# Nanobody substitutions against a BolA-like protein from Bacillariophyta

Target sequence: MSEVADQVKQVCETNFAPVEFVECIDESDGCGAKLRLTIASDVFDKVPLIQRHRKVQKILNEAGLGMDQIHAITIKAWTIEQYRKKQAA

Starting nanobody (VHH), numbered sequentially along the chain: EVQLVESGGGLVQPGGSLRLSCTASGMGFSILEMGWYRQAPGNQRELAATINSGGSTKYADSVKGRFTISRDKNTVYLQMNSLKPEDTAVYYCHLLDLGGGDEIANYWGQGTQVTVSS

Predicted structure:
């Protein structure tokens, strides 16, 4: 588990509170260059997918977790309802 | 996997022009948006210009009227005219890829240096 992935998780937990779920997986052998991020929060309610993505990326940039360290990131920004549907399946 | 290959940076005098290009290659991606972001030393990365799949563009206020973004299939271009010293930065190509399951993937290029100096 990489320090960058842990930092991303914590920043998202703080900035998208209240969150139902946050997970950040480092797919790059621990160097933080490639991440998979899932956030479930009502902050995304009635927000179009691309605008959710932009909210997340802006927060990461402001926290110094931008493109210098993260070369690729995949973001699932879900409402809590969407997350719970995935869990029920 | 997606690869972004940038070119066109360099040293130019104030008032000059440069044209950046970036080609996305790989399999299994759908372009939602491509664009250019820039970062000067000691600053946070900022948007310069984006173009979405429908051809709609967005520009930072600091470059409006001087920069023009365009796209031909998987290649995005940034025409930079009337360059100023404050445009000096590393310019990064950016791709938003639509994935399955309501996810969006970001890909970033390695950056190309633009230096505007007399």
């Amino acid at each position: 588990m990489s320090e960058v992935a842990d930092q991303v998780k914590q920043v998202c937990e703080t900035n998208f509170a209240p969150v139902e779920f946050v997970e950040c997986i480092d797919e790059s052998d621990g160097c933080g260059a490639k991440l998979r991020l899932t956030i479930a929060s009502d902050v995304f309610d009635k927000v179009p997918l691309i605008q959710r993505h932009r909210k997340v990326q802006k927060i990461l940039n402001e926290a110094g977790l931008g493109m210098d360290q993260i070369h690729a990131i995949t973001i699932k920004a879900w409402t809590i309802e969407q997350y719970r549907k995935k869990q029920a399946a | 996997e997606v690869q972004l290959v940038e070119s066109g940076g360099g040293l130019v005098q104030p008032g000059g022009s440069l044209r950046l290009s970036c080609t996305a290659s790989g399999m299994g991606f759908s372009i939602l948006e491509m664009g250019w972001y820039r970062q000067a030393p000691g600053n946070q990365r900022e948007l310069a210009a984006t173009i979405n799949s429908g051809g709609s563009t967005k520009y930072a206020d600091s470059v409006k009227g001087r920069f023009t973004i365009s796209r031909d299939k998987n290649t995005v271009y940034l025409q930079m005219n009337s360059l100023k010293p404050e445009d000096t930065a590393v310019y990064y190509c950016h791709l938003l890829d639509l994935g399955g399951g309501d996810e969006i993937a970001n890909y970033w290029g390695q950056g190309t240096q633009v230096t505007v100096s007399s």

The structures and binding outcomes described here are all computed predictions rather than measurements.

## G99L/E103A/Y107M

What do these three CDR3 substitutions do to the starting design?

Result: They are predicted to stabilize the complex, and the candidate becomes the parent for what follows. Ala103 gives up glutamate's salt bridges to target Arg36 and Lys76 but still lies against Lys76. Leu99 grazes target Thr74, and Met107 takes over tyrosine's contact with target Ala72. Those salt bridges appear dispensable, though no single substitution can be credited.

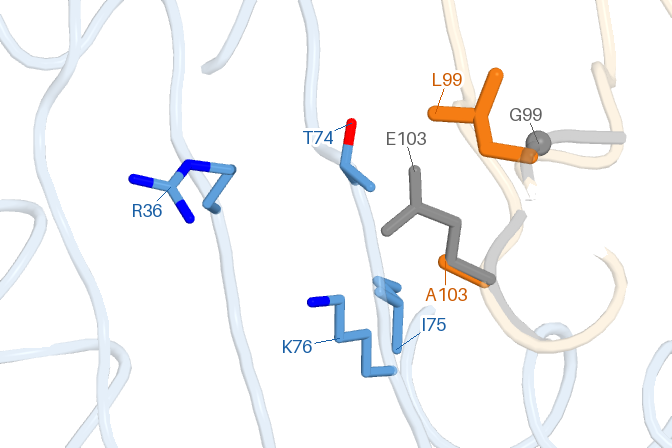
E103A and G99L with target Arg36, Thr74, Ile75 and Lys76; old side chains are gray, new ones orange and target residues blue. The close-ups each come from a single predicted structure, whose polar contacts are dashed; only those that persist from model to model count as bonds in the text.

## D102E/A103L/N106Y

What if three CDR3 side chains grow larger?

Result: A far weaker binder is expected, and the parent stays. In the parent, Asp102 pairs with target Lys86, Ala103 rests on target Lys76, and Asn106 hydrogen-bonds to target Gln57. The candidate has no reliably modelled binding position, so crowding is only a guess.

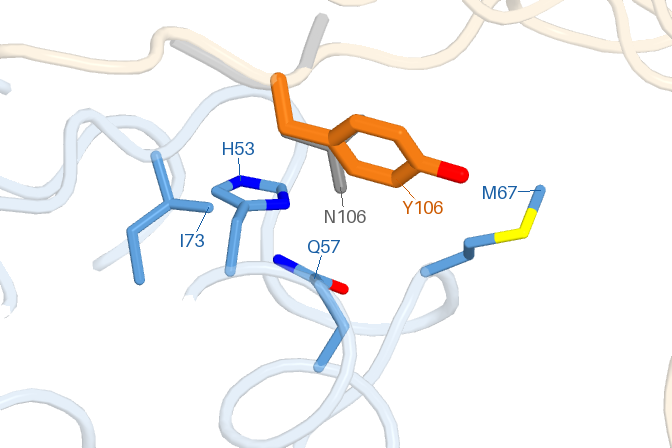
N106Y with target His53, Gln57, Met67 and Ile73.

## N106S

How does serine compare with asparagine at binder position 106?

Result: It is predicted to stabilize the complex greatly and is carried forward. Serine loses asparagine's packing against target His53 and Ile73 and its hydrogen bond to Gln57, yet keeps the backbone hydrogen bond to Ile73. Lost contacts alone do not explain the gain; perhaps a smaller side chain lets CDR3 settle more easily along the target's strand.

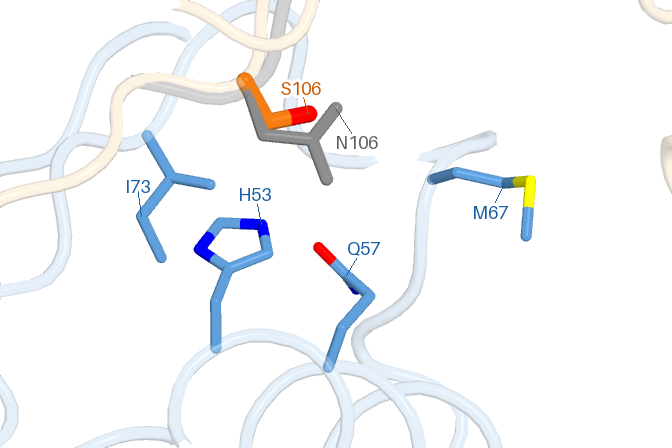
N106S with target His53, Gln57, Met67 and Ile73.

## E33P

What happens when proline replaces this CDR1 glutamate?

Result: The candidate is expected to be a much weaker binder and is dropped. The salt bridge to target Arg54 gives way to contact with target Ile50. Binder Asp102 also loses its bonds to target Trp78 and Lys86, suggesting that proline's constrained backbone disturbs the fit well beyond one charge pair.

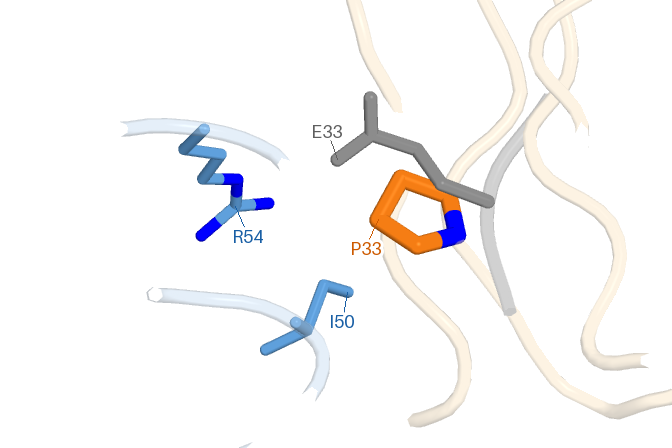
E33P with target Ile50 and Arg54.

## L98V/I104L

Do these two exchanges between hydrophobic CDR3 residues matter?

Result: Together they are predicted to destabilize the complex sharply, so the parent remains. Val98 skims target Leu49 as leucine did. Leu104 retains isoleucine's packing against the target's helical Leu49, Ile50 and His53, and its backbone hydrogen bond to Ile75. These similar contacts leave the loss unexplained.

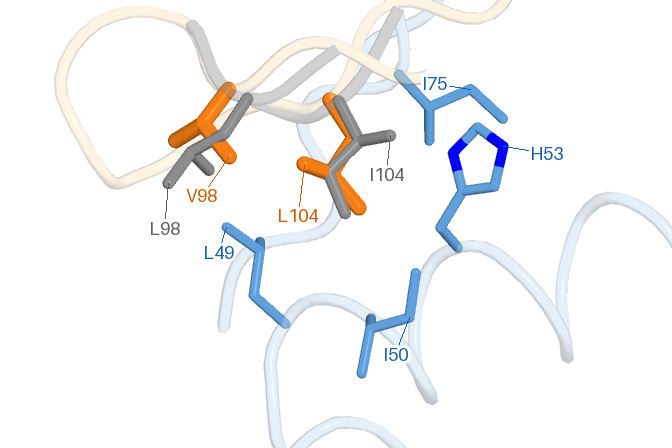
I104L and L98V with target Leu49, Ile50, His53 and Ile75.

## M107Y

What does restoring the binder's original tyrosine do?

Result: Predicted stability is essentially unchanged, and Met107 stays. Tyrosine lies more fully against target Ala72 than methionine does, while binder Asp102 loses its bonds to target Trp78 and Lys86, and binder Trp108 loses a backbone hydrogen bond to target His71. Either large side chain seems acceptable.

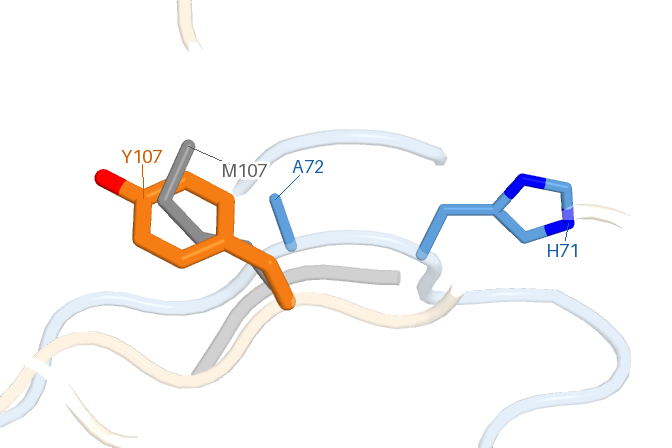
M107Y with target His71 and Ala72.

## L96P/I104L/A105G

How does CDR3 respond to proline, leucine and glycine together?

Result: This candidate is expected to be a far weaker binder and is set aside. The parent's Leu96 and Ile104 both contact target His53, while its Ala105 brushes target Ile73 and Thr74. No dependable arrangement emerges for the candidate. Proline restricts a backbone and glycine loosens it, so the loop's shape may suffer.

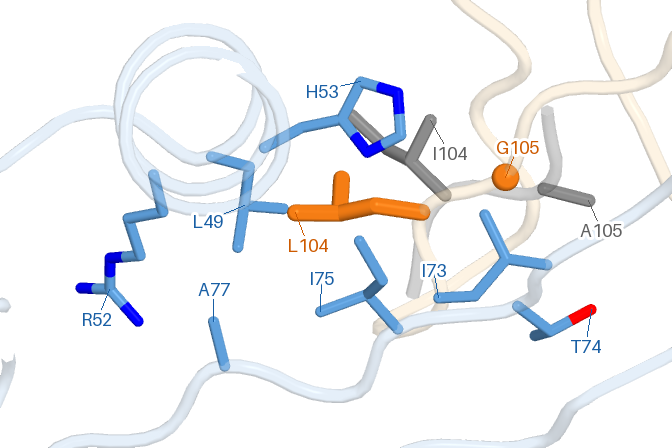
I104L and A105G with target Leu49, His53, Ile73, Thr74 and Ile75.

## L96F

What does an aromatic ring do at binder position 96?

Result: It is predicted to destabilize the complex, and leucine stays. Phenylalanine extends leucine's contact with target His53 to Ile50 and Arg54, and binder residues 104 and 106 gain hydrogen bonds to His53. The added contacts do not account for the loss, though the ring may fit this helix awkwardly.

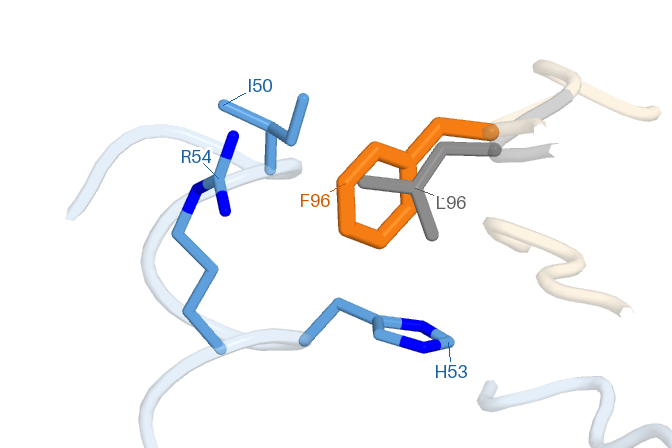
L96F with target Ile50, His53 and Arg54.

## L96I/I104L

What if the binder's leucine and isoleucine trade places?

Result: A weaker binder is expected, leaving the parent in place. Ile96 reaches target Ile50 as well as His53, and Leu104 keeps isoleucine's partners. Only the branching changes, which hints that shape matters, but either substitution could be responsible.

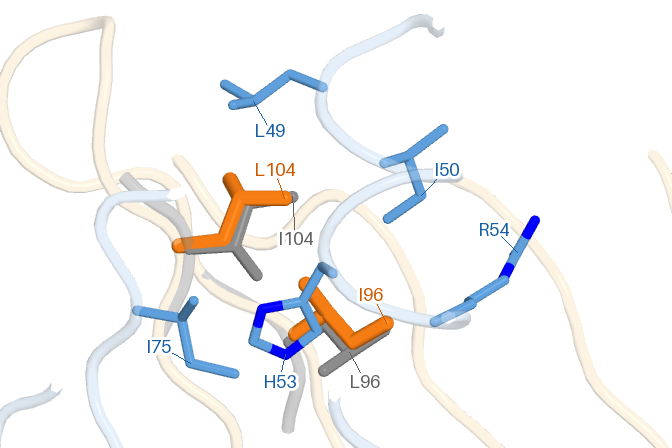
I104L and L96I with target Leu49, Ile50, His53, Arg54 and Ile75.

## L32R/L96D

How do charges fare in place of a CDR1 leucine and a CDR3 leucine?

Result: The pair is predicted to destabilize the complex and is not kept. Asp96 exchanges packing against target His53 for a salt bridge to target Arg54. Arg32 contacts target Ile50 more fully but brings positive charge near Arg54. Repulsion or lost hydrophobic packing may outweigh the new bridge.

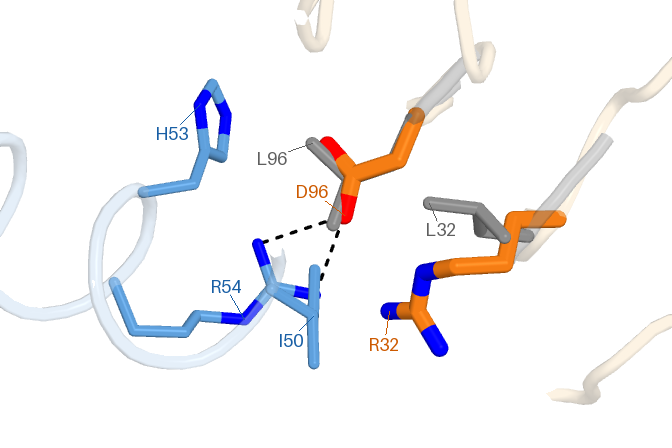
L96D and L32R with target Ile50, His53 and Arg54.

## M107N

What follows from a short, polar side chain at binder position 107?

Result: The candidate is expected to be a much weaker binder, so methionine remains. Met107 only lightly contacts target His71 and Ala72, yet with asparagine the binder cannot be placed with confidence. Since tyrosine is tolerated, this position may need bulk and nonpolar surface.

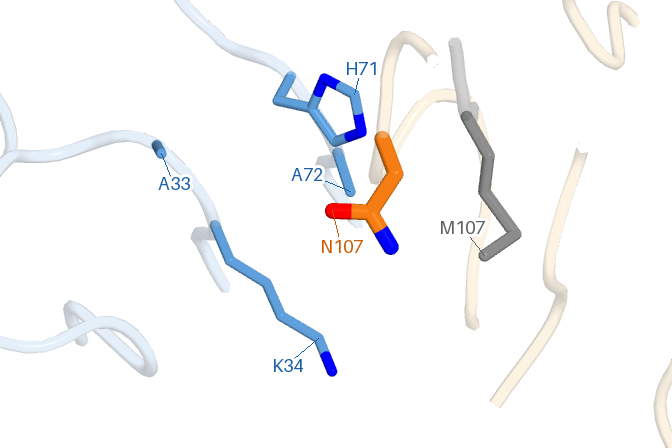
M107N laid onto the parent's pose, with target Ala33, Lys34, His71 and Ala72.

## I104L

What does this CDR3 substitution do alone?

Result: It is predicted to destabilize the complex and is discarded. Contacts with target Leu49, Ile50, His53 and Ile75 persist, so they do not explain the difference. Isoleucine branches nearer the backbone, which may favor strand pairing or fit the helix better. This substitution probably contributes to the earlier losses that include it.

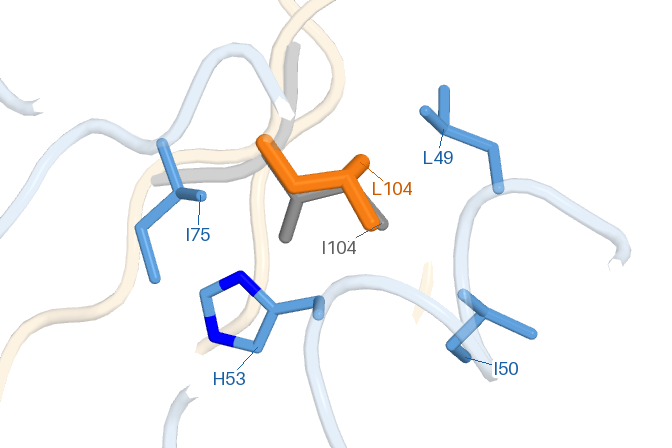
I104L with target Leu49, Ile50, His53 and Ile75.

## A103G/I104F

What about shrinking one CDR3 residue and enlarging its neighbor?

Result: A far weaker binder is expected, and the parent stands. Gly103 loses alanine's light contacts with target Leu49 and Thr74, while Phe104 keeps isoleucine's partners. Glycine's flexibility or the ring's bulk could be the cause.

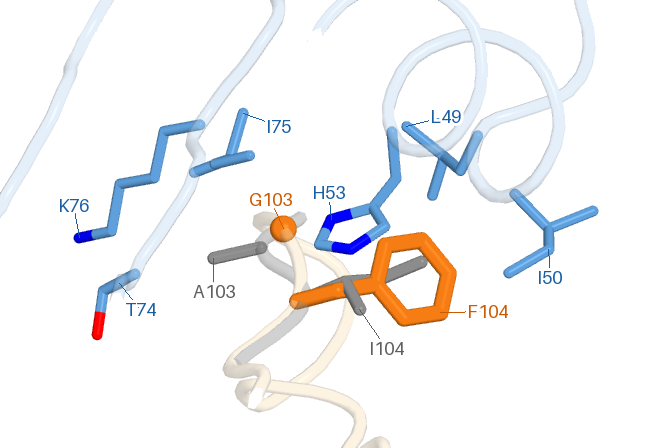
I104F and A103G with target Leu49, Ile50, His53, Thr74, Ile75 and Lys76.

## L32I/A105V

How do isoleucine in CDR1 and valine in CDR3 perform together?

Result: They are predicted to stabilize the complex, and this candidate becomes the parent. Ile32 grazes target Ile50 much as leucine did. Val105 packs against target Thr74, which alanine only brushed, and binder Ala103 regains packing against target Lys76. Valine's preference for strands could help, though its effect is not isolated.

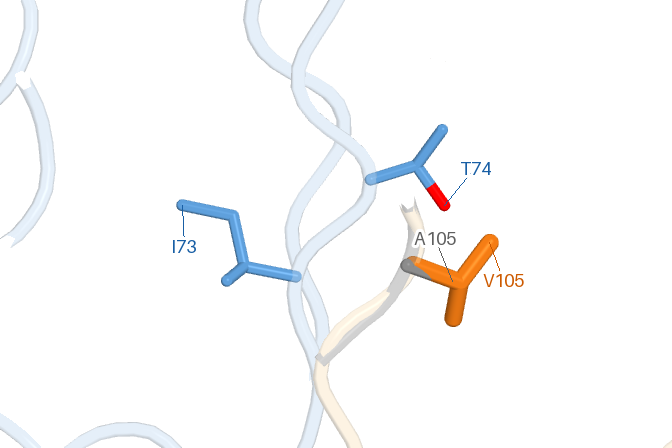
A105V with target Ile73 and Thr74.

## L96F/I104L

What do these two substitutions do when combined in the new parent?

Result: They are predicted to destabilize the complex severely and are not adopted. Both residues keep their predecessors' target partners, including His53. However, binder framework residues Tyr37 and Trp108 lose, respectively, packing against target Met67 and a backbone hydrogen bond to target His71. The two individual penalties may add up.

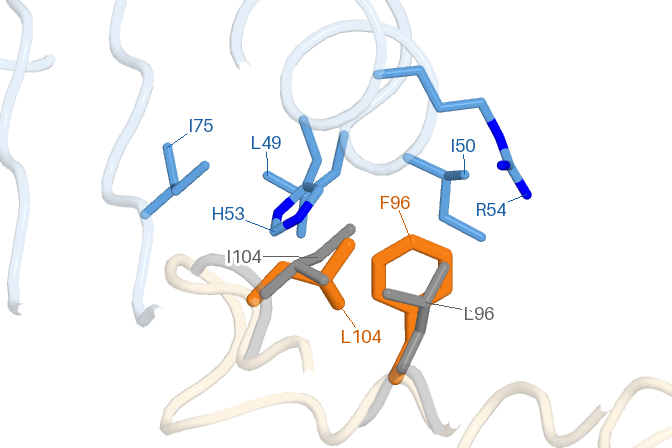
I104L and L96F with target Leu49, Ile50, His53, Arg54 and Ile75.

## L96P

What does proline alone do at binder position 96?

Result: The candidate is expected to be a much weaker binder, and Leu96 stays. A backbone hydrogen bond to target His53 replaces leucine's packing. Binder Ser106 gains hydrogen bonds, but binder Glu33, Tyr37 and Asp102 lose contacts with target Arg54, Met67 and Trp78, respectively. Proline may reshape the base of CDR3.

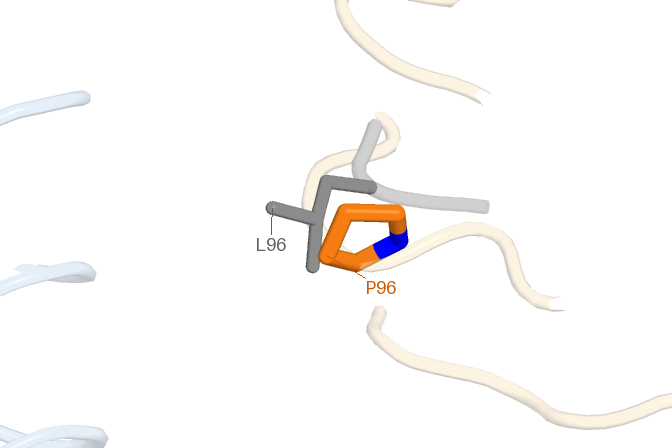
L96P, with the parent laid onto the new pose and no target residue near enough to draw.

## D97A

What happens when this CDR3 aspartate becomes alanine?

Result: The substitution is predicted to stabilize the complex and is kept. Neither side chain steadily touches the target. Binder Ser106 gains contact with target Met67 as binder Tyr37 loses it, and the salt bridges from binder Glu1 and Glu33 to target Lys34 and Arg54 disappear. The contacts do not explain the gain, which may come from the loop's conformation.

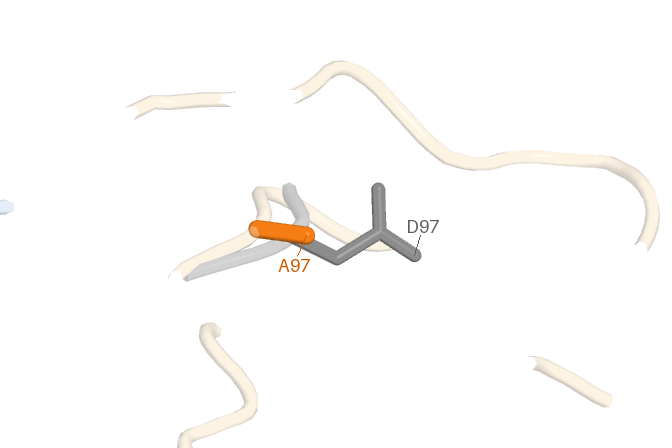
D97A, with no target residue near enough to draw.

## What this target wants from a binder

The best design combines L32I/D97A/G99L/E103A/A105V/N106S/Y107M. It has a confidently modelled interface and is expected to be a far stronger binder than the starting nanobody.

Final sequence: EVQLVESGGGLVQPGGSLRLSCTASGMGFSIIEMGWYRQAPGNQRELAATINSGGSTKYADSVKGRFTISRDKNTVYLQMNSLKPEDTAVYYCHLLALLGGDAIVSMWGQGTQVTVSS

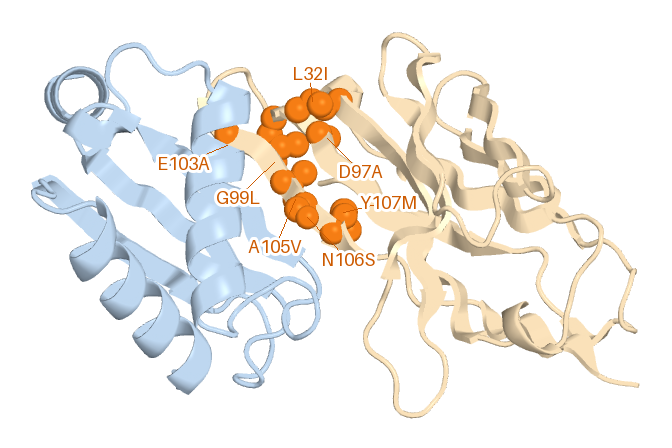
The final complex, with the target pale blue, the binder pale orange and side chains that differ from the start as orange spheres.

The predictions favor a binder that runs along the target's strand, with backbone hydrogen bonds from Ile104, Ser106 and framework Trp108 to target Ile75, Ile73 and His71. Trp108 also packs against target Met67, and binder Asp102 bonds to target Trp78 and Lys86.

Against the target's Leu49, Ile50 and His53, they favor aliphatic binder side chains: isoleucine at 104 and leucine at 96, with Ile32 alongside. Along the strand, the binder does best with small serine at 106 and bulky methionine or tyrosine at 107. Ala103 and Val105 appear suitable, though both arrive with other substitutions. At 97, alanine is preferred to aspartate.

The predictions argue against proline at binder positions 33 and 96, phenylalanine at 96, leucine at 104 and asparagine at 107. Combinations that add glycine to this stretch of CDR3, or charges at 32 and 96, also fare poorly. Side-chain shape seems to matter more here than extra contacts or salt bridges.